Researcher: A histidine on a loop stands out at this site on the target, a DUF6894 family protein from unclassified Microvirga.

The target is: MLYFFHVQLKEDVVCDTSGVELPDIESARSIALQSARELVAEAVRLGRDTDFEAILVADVHGSPIIHVAAGDVVPNSLRHQTRSPALL

The starting antibody Fv is: VH: QVQLVESGGGLIQPGGSLRLSCAASGFTFSSYVMSWVRQAPGKGLEWVSVILLDGVGFYADSVKGRFTISRDNSKNTLYLQMNSLRAEDTAVYYCARYDIEIHETDYWGQGTLVTVSS VL: QSALTQPPSASGSPGQSVTISCTGTSSNIGASDGVSWYQQHPGKAPKLMIYEVSKRASGVPDRFSGSKSGNTASLTVSGLQAEDEADYYCSSYDPRKLLGVFGGGTKLTVL

The predicted pose of the binder on its target:
Amino acid sequence: MLYFFHVQLKEDVVCDTSGVELPDIESARSIALQSARELVAEAVRLGRDTDFEAILVADVHGSPIIHVAAGDVVPNSLRHQTRSPALL
Amino acid sequence: QVQLVESGGGLIQPGGSLRLSCAASGFTFSSYVMSWVRQAPGKGLEWVSVILLDGVGFYADSVKGRFTISRDNSKNTLYLQMNSLRAEDTAVYYCARYDIEIHETDYWGQGTLVTVSS
Amino acid sequence: QSALTQPPSASGSPGQSVTISCTGTSSNIGASDGVSWYQQHPGKAPKLMIYEVSKRASGVPDRFSGSKSGNTASLTVSGLQAEDEADYYCSSYDPRKLLGVFGGGTKLTVL
């Protein structure tokens, strides 16, 4: 089946206009997770904030099926906050 | 054999809360994107909320911050928690199934009526 | 206001053909074949009739057909019968958005 991988940003969506032919939804989920991990990892490596919010997996009708947020790919152990955002 | 049965509707005052349920049977519930659609009396259809396979929900602007869609795949049940209800939320609420293999909303429940009135 | 524009009513005599339009934008109807049509009889849930612009749902008779041109989708009901009297809604999806949209609905009357 054909799946589309849209990149949601804070103020825009970068639409996938071609899609990717994949055997099943679990393959699409794996690609979405890997893509989100790579985008988050790049932001960490460059030491800066990112506009990246999520990968949206959609079908040929444009209906969303899977949504992988940037925060969902950060390991739980790395989410422990060393400073409160309210005190920054 | 596919069945969707909504429940939990009723008469409520503005500012109140209701929880709608949709009992699903005859299919593998966890494999389907699910949605709520509403229809005010004598009016058209409106998409209210959708819940994806991973449990992530999205909402119409008119209900954001007030409504929460959720699912319990072990109970084959879809939920809509409706808080801070307003008169304009008065509608029949339909549960609907989206089949990701045929790319369609192919089955609808019979609906449950929510009336928000003083 | 509905994001998709349908005429509020349409009518025809038994045996005639009626076409119901649904006009959107290049971002929804013009962007993909994710165009569907639903029939709703009074007091009943909507029923899917047409999906992917022109494909009939299971059990839908051949006299229901769909098409689109540019930003306008059309539902044609040929060989009109009394049971075709109902409300008809188009639906479409903008690939940039998280929810679909419905047209305002068309009341089809069989004269």

Modeller: Every structure here is predicted, and effects on binding come from computed assessments of those interfaces, without measurement. HC and LC mark the antibody's heavy and light chains, each numbered sequentially. Both approach the histidine, target H61, while HC also lies along the target's I65 to H67 strand.

Researcher: HC L52 rests against target P64 through H67, and LC Y93 against target H61 through P64. Is this binder improved by HC L52F with LC Y93I?

Modeller: It appears not; predicted binding worsens sharply. No reliable pose emerges, so contacts cannot say which substitution is responsible.

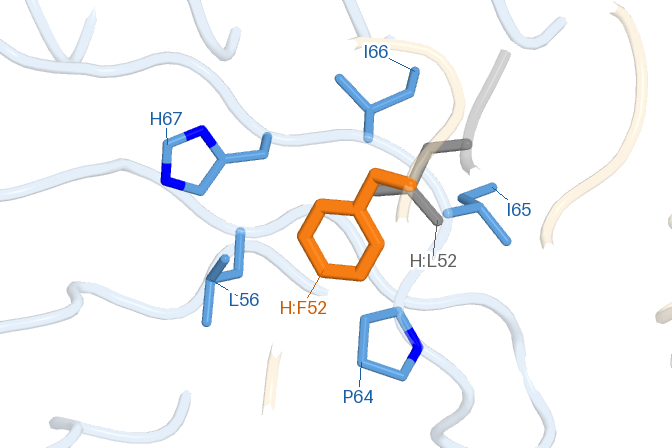
HC L52F is shown by target L56 and P64 through H67, with the old side chain gray, the new orange and target residues blue. Here and below, any dashes link polar atoms that lie close in one sampled model; the text counts only contacts that most of the models share.

Researcher: Relative to the current lead, is a candidate with HC L52F, HC Y98H and LC Y93G tighter or looser? HC Y98 hydrogen-bonds to target D59 and touches S63.

Modeller: Much looser, by prediction, with no dependable placement. Losing both tyrosines may strip support from the target loop, though HC L52F remains a suspect.

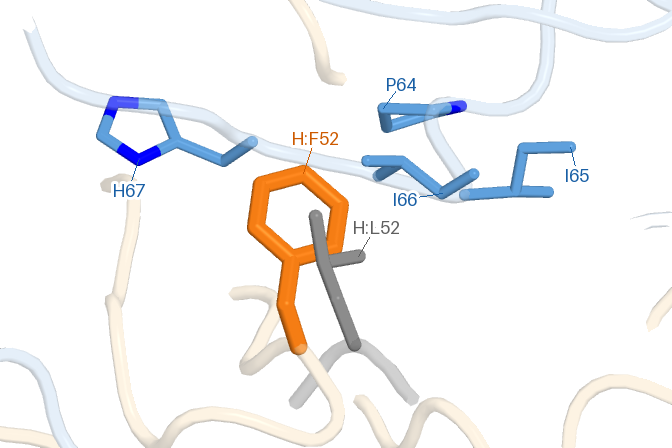
HC L52F is shown with target P64 through H67.

Researcher: LC S32 grazes target V60 and H61, and LC G34 grazes H61. Determine whether binding rises after LC S32H and G34Y.

Modeller: No, computed binding falls steeply. The pose is uncertain, but there may be no room for added rings beside target H61.

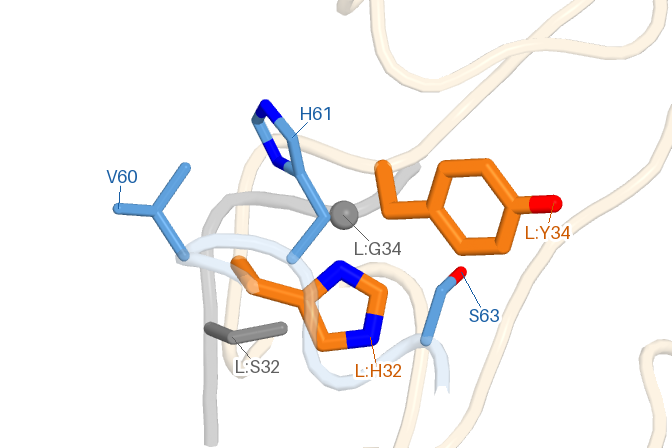
LC S32H and G34Y appear with target V60, H61 and S63.

Researcher: HC V56 touches target H67, and LC E52 hydrogen-bonds to target H61. Do HC V56D and LC E52V improve the binder?

Modeller: It appears not; modelled binding worsens, without a trustworthy pose. Valine's side chain cannot hydrogen-bond, and aspartate puts charge at a packing contact; either could hurt.

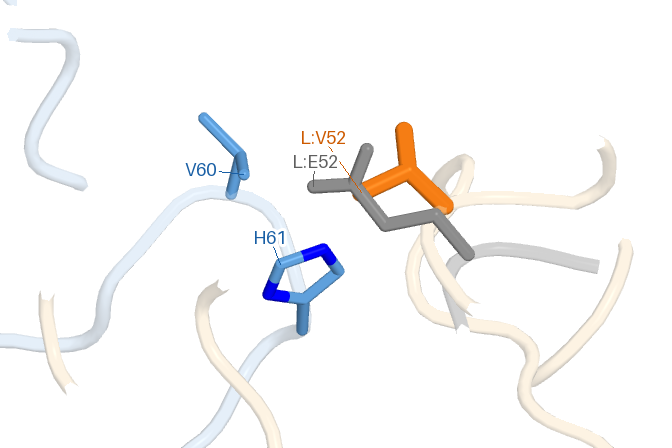
LC E52V appears with target V60 and H61.

Researcher: HC V33 meets target I65, while HC H103 and LC Y93 flank target H61. Is the candidate with HC V33L, HC H103T and LC Y93K tighter or looser?

Modeller: Tighter in the prediction, so it becomes the current lead. HC L33 still meets target I65, HC T103 hydrogen-bonds to H61, and LC K93 touches H61 and S63. LC G34 gains a backbone hydrogen bond to target H61, although contacts with target C15, I25 and L56 fade. Better seating of the histidine may explain the gain, but no substitution is isolated.

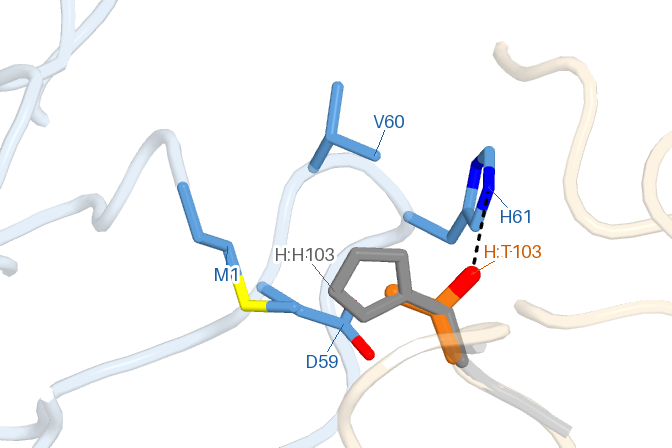
HC H103T is shown with target M1, D59, V60 and H61.

Researcher: HC D54 hydrogen-bonds to the backbone of target H67, HC V56 touches that residue, and LC L98 skims target L56 and P64. Does binding rise after HC D54H, HC V56N and LC L98W?

Modeller: No, it is predicted to fall greatly, leaving no credible pose. Disturbed strand contacts or an oversized tryptophan are possible causes.

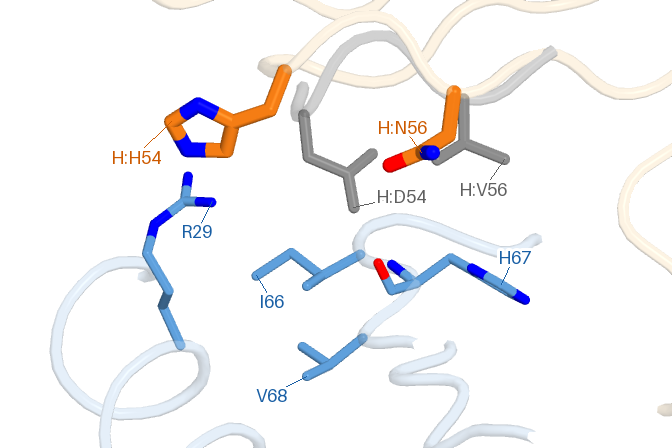
HC D54H and V56N are overlaid on the earlier design's pose, by target R29, I66, H67 and V68.

Researcher: HC Y98 still bonds to target D59, and LC D33 brushes target H61. Is the binder improved by HC Y98L and LC D33L?

Modeller: It appears not; expected binding is far weaker and the placement unresolved. Leucine cannot replace the tyrosine's hydrogen bond, which probably contributes.

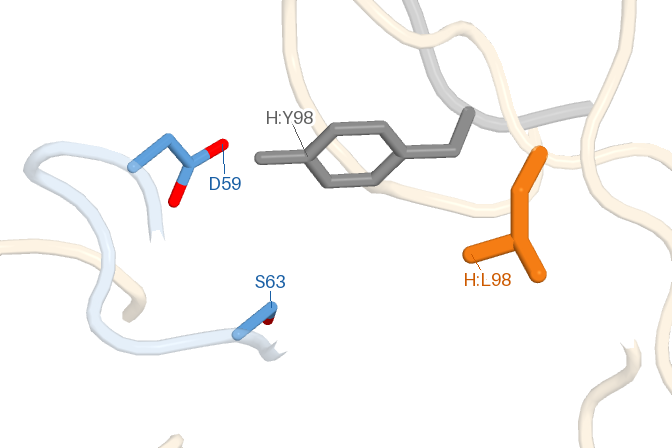
HC Y98L appears with target D59 and S63.

Researcher: HC T103 contacts target D59 and H61, while LC L98 hardly reaches target L56 and P64. Do HC T103R and LC L98F make binding tighter or looser?

Modeller: Tighter, as modelled, and both carry forward. HC R103 lies across target D59, V60 and H61, and LC F98 settles against L56 and P64, though HC F58 leaves H67. The phenyl ring plausibly covers that nonpolar patch better. Arginine may suit the nearby aspartate, although no salt bridge is predicted there.

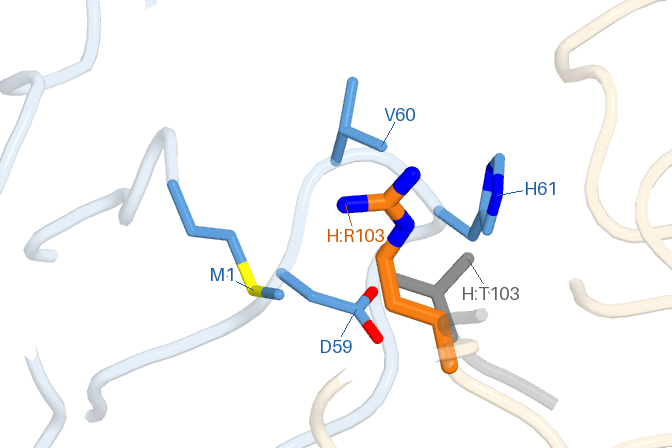
HC T103R is shown with target M1, D59, V60 and H61.

Researcher: HC G55 has no consistent target contact, and HC E101 only grazes target M1. Determine whether binding rises after HC G55D and E101Y.

Modeller: Yes, predicted binding rises, making this the current lead. HC Y101 rests on target M1, while HC D55 still lacks a steady partner. HC D54 trades its contacts with target H67 for a salt bridge to R29, HC L53 reaches I66, and HC I100 regains I25. Aromatic rings pair well with methionine, but the gain could also come from those shifts.

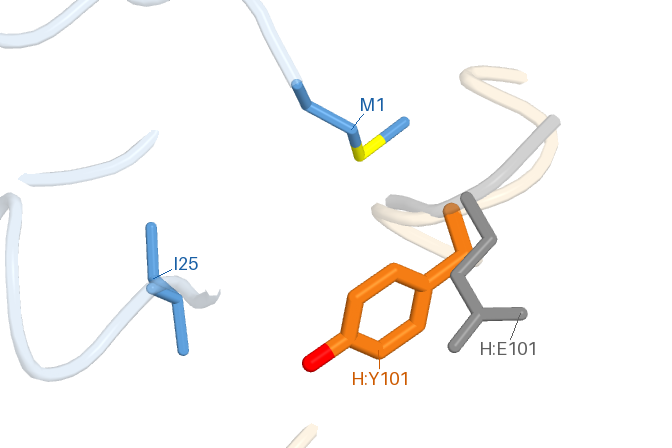
HC E101Y appears with target M1 and I25.

Researcher: HC R103 spans target D59 to H61, and LC K93 touches H61. Is the binder improved by the reversions HC R103H and LC K93Y?

Modeller: It appears not; computed binding worsens greatly. HC H103 touches target D59 and V60, and LC Y93 touches G62 and S63, but neither holds H61. The LC G34 hydrogen bond and the salt bridge to target R29 also vanish. A weakened grip on the histidine is a likely part of the cost.

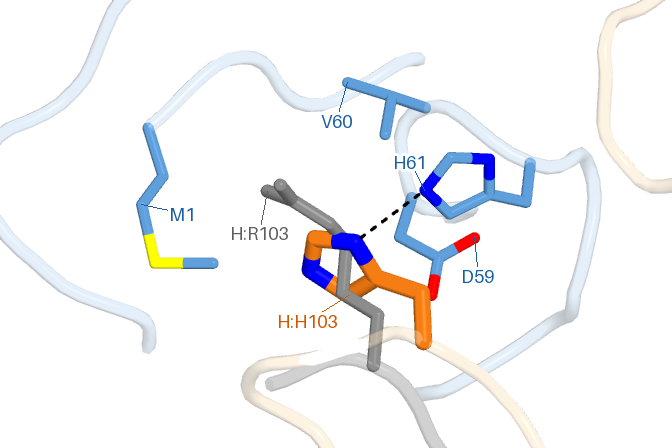
HC R103H is shown with target M1, D59, V60 and H61.

Researcher: LC S32 skims target V60 and H61, and LC E52 bonds to H61. Relative to the current lead, is LC S32L with E52T tighter or looser?

Modeller: Looser, by prediction. LC L32 remains peripheral, and LC T52 touches target H61 without bonding. LC G34 loses its bond too. Apparently a new backbone bond from HC R103 to target H61 and a salt bridge from LC R96 to target D12 cannot compensate.

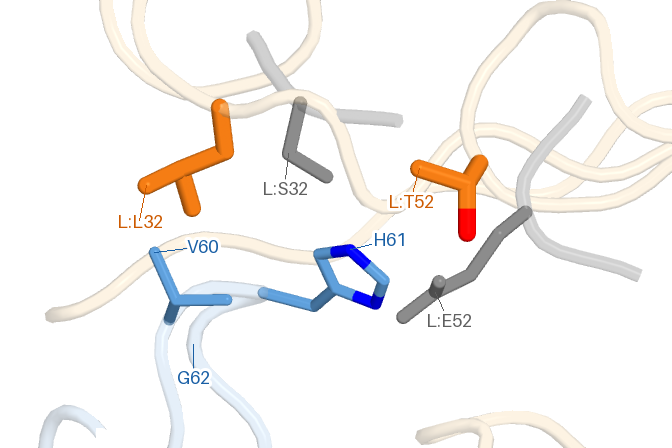
LC S32L and E52T appear with target V60, H61 and G62.

Researcher: HC Y101 covers target M1, and HC R103 covers D59 to H61. Does binding rise after HC Y101P and R103Y?

Modeller: No, modelled binding falls. HC P101 scarcely reaches target M1, though HC Y103 and I100 now touch it, and HC Y103 keeps the loop contacts. The contacts explain little; proline's rigidity or the lost charge might matter.

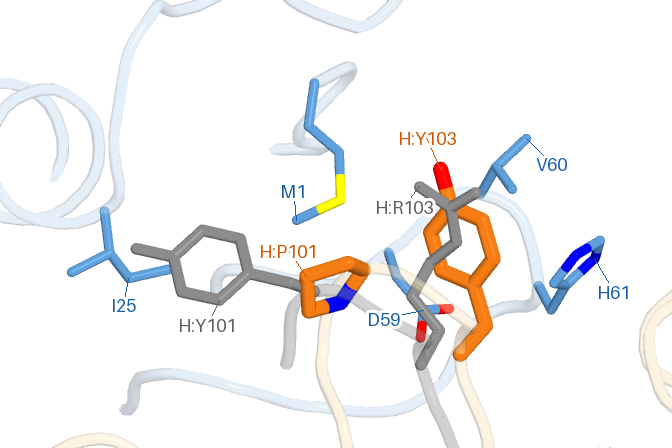
HC Y101P and R103Y appear with target M1, I25 and D59 through H61.

Researcher: HC I100 sits against target I25 and I65, and LC F98 against target L56 and P64. Is the binder improved by HC I100Y and LC F98Y?

Modeller: It appears not; predicted binding weakens. Both keep their partners, and hydrogen bonds form from HC Y100 to target Y3 and from LC Y98 to target Q8. However, HC Y100 takes over target M1 from HC Y101. Crowding, or the cost of pulling hydroxyls from water, may outweigh the new bonds.

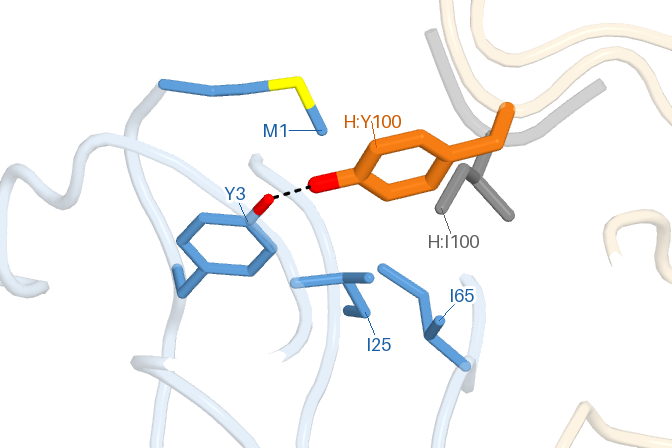
HC I100Y is shown with target M1, Y3, I25 and I65.

Researcher: HC L52 contacts target P64 to I66. HC L53 contacts target I25, I65 and I66, pairing backbones with I65. Is HC L52M with L53Q tighter or looser?

Modeller: Far looser in the prediction, with no settled pose. This hydrophobic surface probably suits leucines better than a flexible methionine beside a polar glutamine.

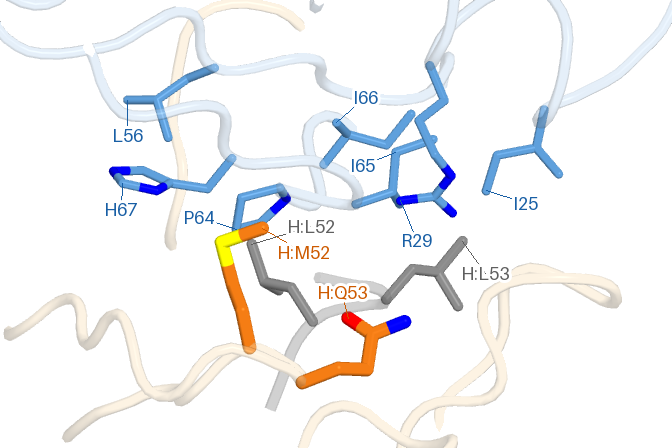
HC L52M and L53Q appear with target I25, R29, L56 and P64 through H67.

Researcher: HC D54 pairs with target R29, and LC F98 covers target L56 and P64. Determine whether binding rises after HC D54E and LC F98A.

Modeller: No, it is expected to fall. HC E54 keeps the salt bridge and reaches target I66 and the H67 backbone, but HC L53 loses target I65 and I66, backbone bond included. LC A98 retains only target P64. The longer acid may displace its neighbour, while alanine leaves target L56 uncovered.

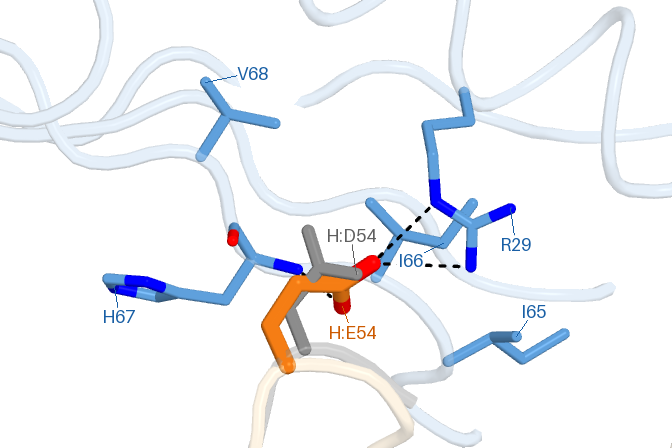
HC D54E is shown with target R29 and I65 through V68.

Researcher: HC L53 lies against target I25, I65 and I66, and HC Y101 against M1. Is the binder improved by HC L53F and Y101K?

Modeller: It appears not; computed binding worsens. HC F53 preserves the leucine's contacts, but HC K101 only brushes target M1, and HC L33 and I100 both lose target I65. Thinner hydrophobic packing is the likely cause.

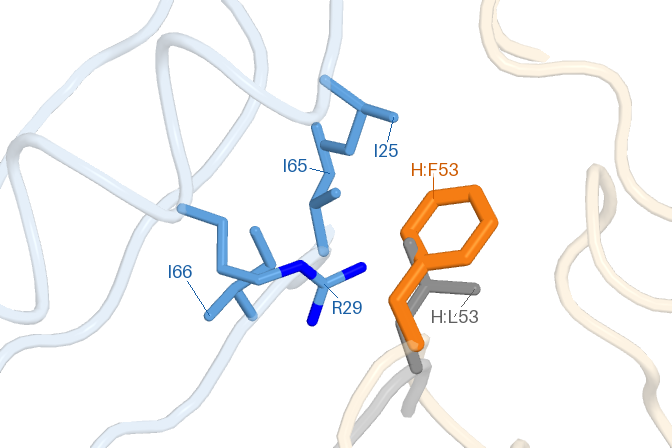
HC L53F appears with target I25, R29, I65 and I66.

Researcher: Which design comes out best overall?

Modeller: The one carrying HC V33L, G55D, E101Y and H103R with LC Y93K and L98F. It is predicted to bind far better than the start, through a confidently modelled interface.

Its sequence is: VH: QVQLVESGGGLIQPGGSLRLSCAASGFTFSSYLMSWVRQAPGKGLEWVSVILLDDVGFYADSVKGRFTISRDNSKNTLYLQMNSLRAEDTAVYYCARYDIYIRETDYWGQGTLVTVSS VL: QSALTQPPSASGSPGQSVTISCTGTSSNIGASDGVSWYQQHPGKAPKLMIYEVSKRASGVPDRFSGSKSGNTASLTVSGLQAEDEADYYCSSKDPRKFLGVFGGGTKLTVL

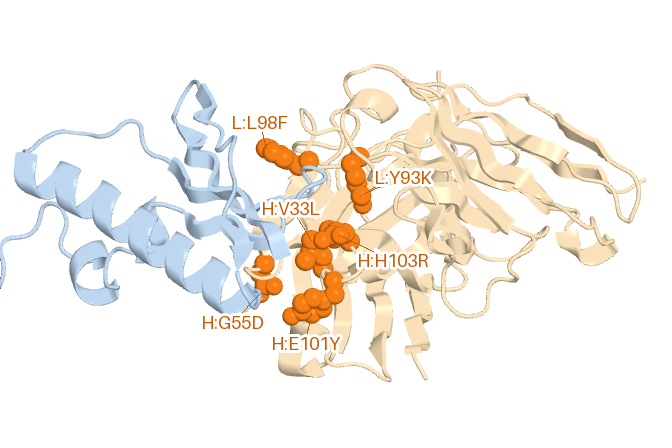
The whole final complex shows the target pale blue, the binder pale orange and side chains differing from the start as orange spheres.

Researcher: What does this target want from a binder?

Modeller: The predictions favor enclosing target H61 with hydrogen bonds from LC E52 and the backbone at LC G34, plus the long side chains of LC K93 and HC R103. Nearby, HC Y98 offers a hydroxyl to target D59.

They also favor aliphatic side chains at HC 33, 52, 53 and 100 around target I65, with the HC L53 backbone pairing intact. At the edges, they prefer an aromatic at HC 101 for target M1, phenylalanine at LC 98 for target L56 and P64, and a short acid at HC 54 for target R29.

Because substitutions come in groups, each preference is an inference. The predictions discourage crowding the histidine, removing hydrogen bonds from LC E52 or HC Y98, and putting rings or polar groups into the aliphatic cluster, even when a change brings new contacts.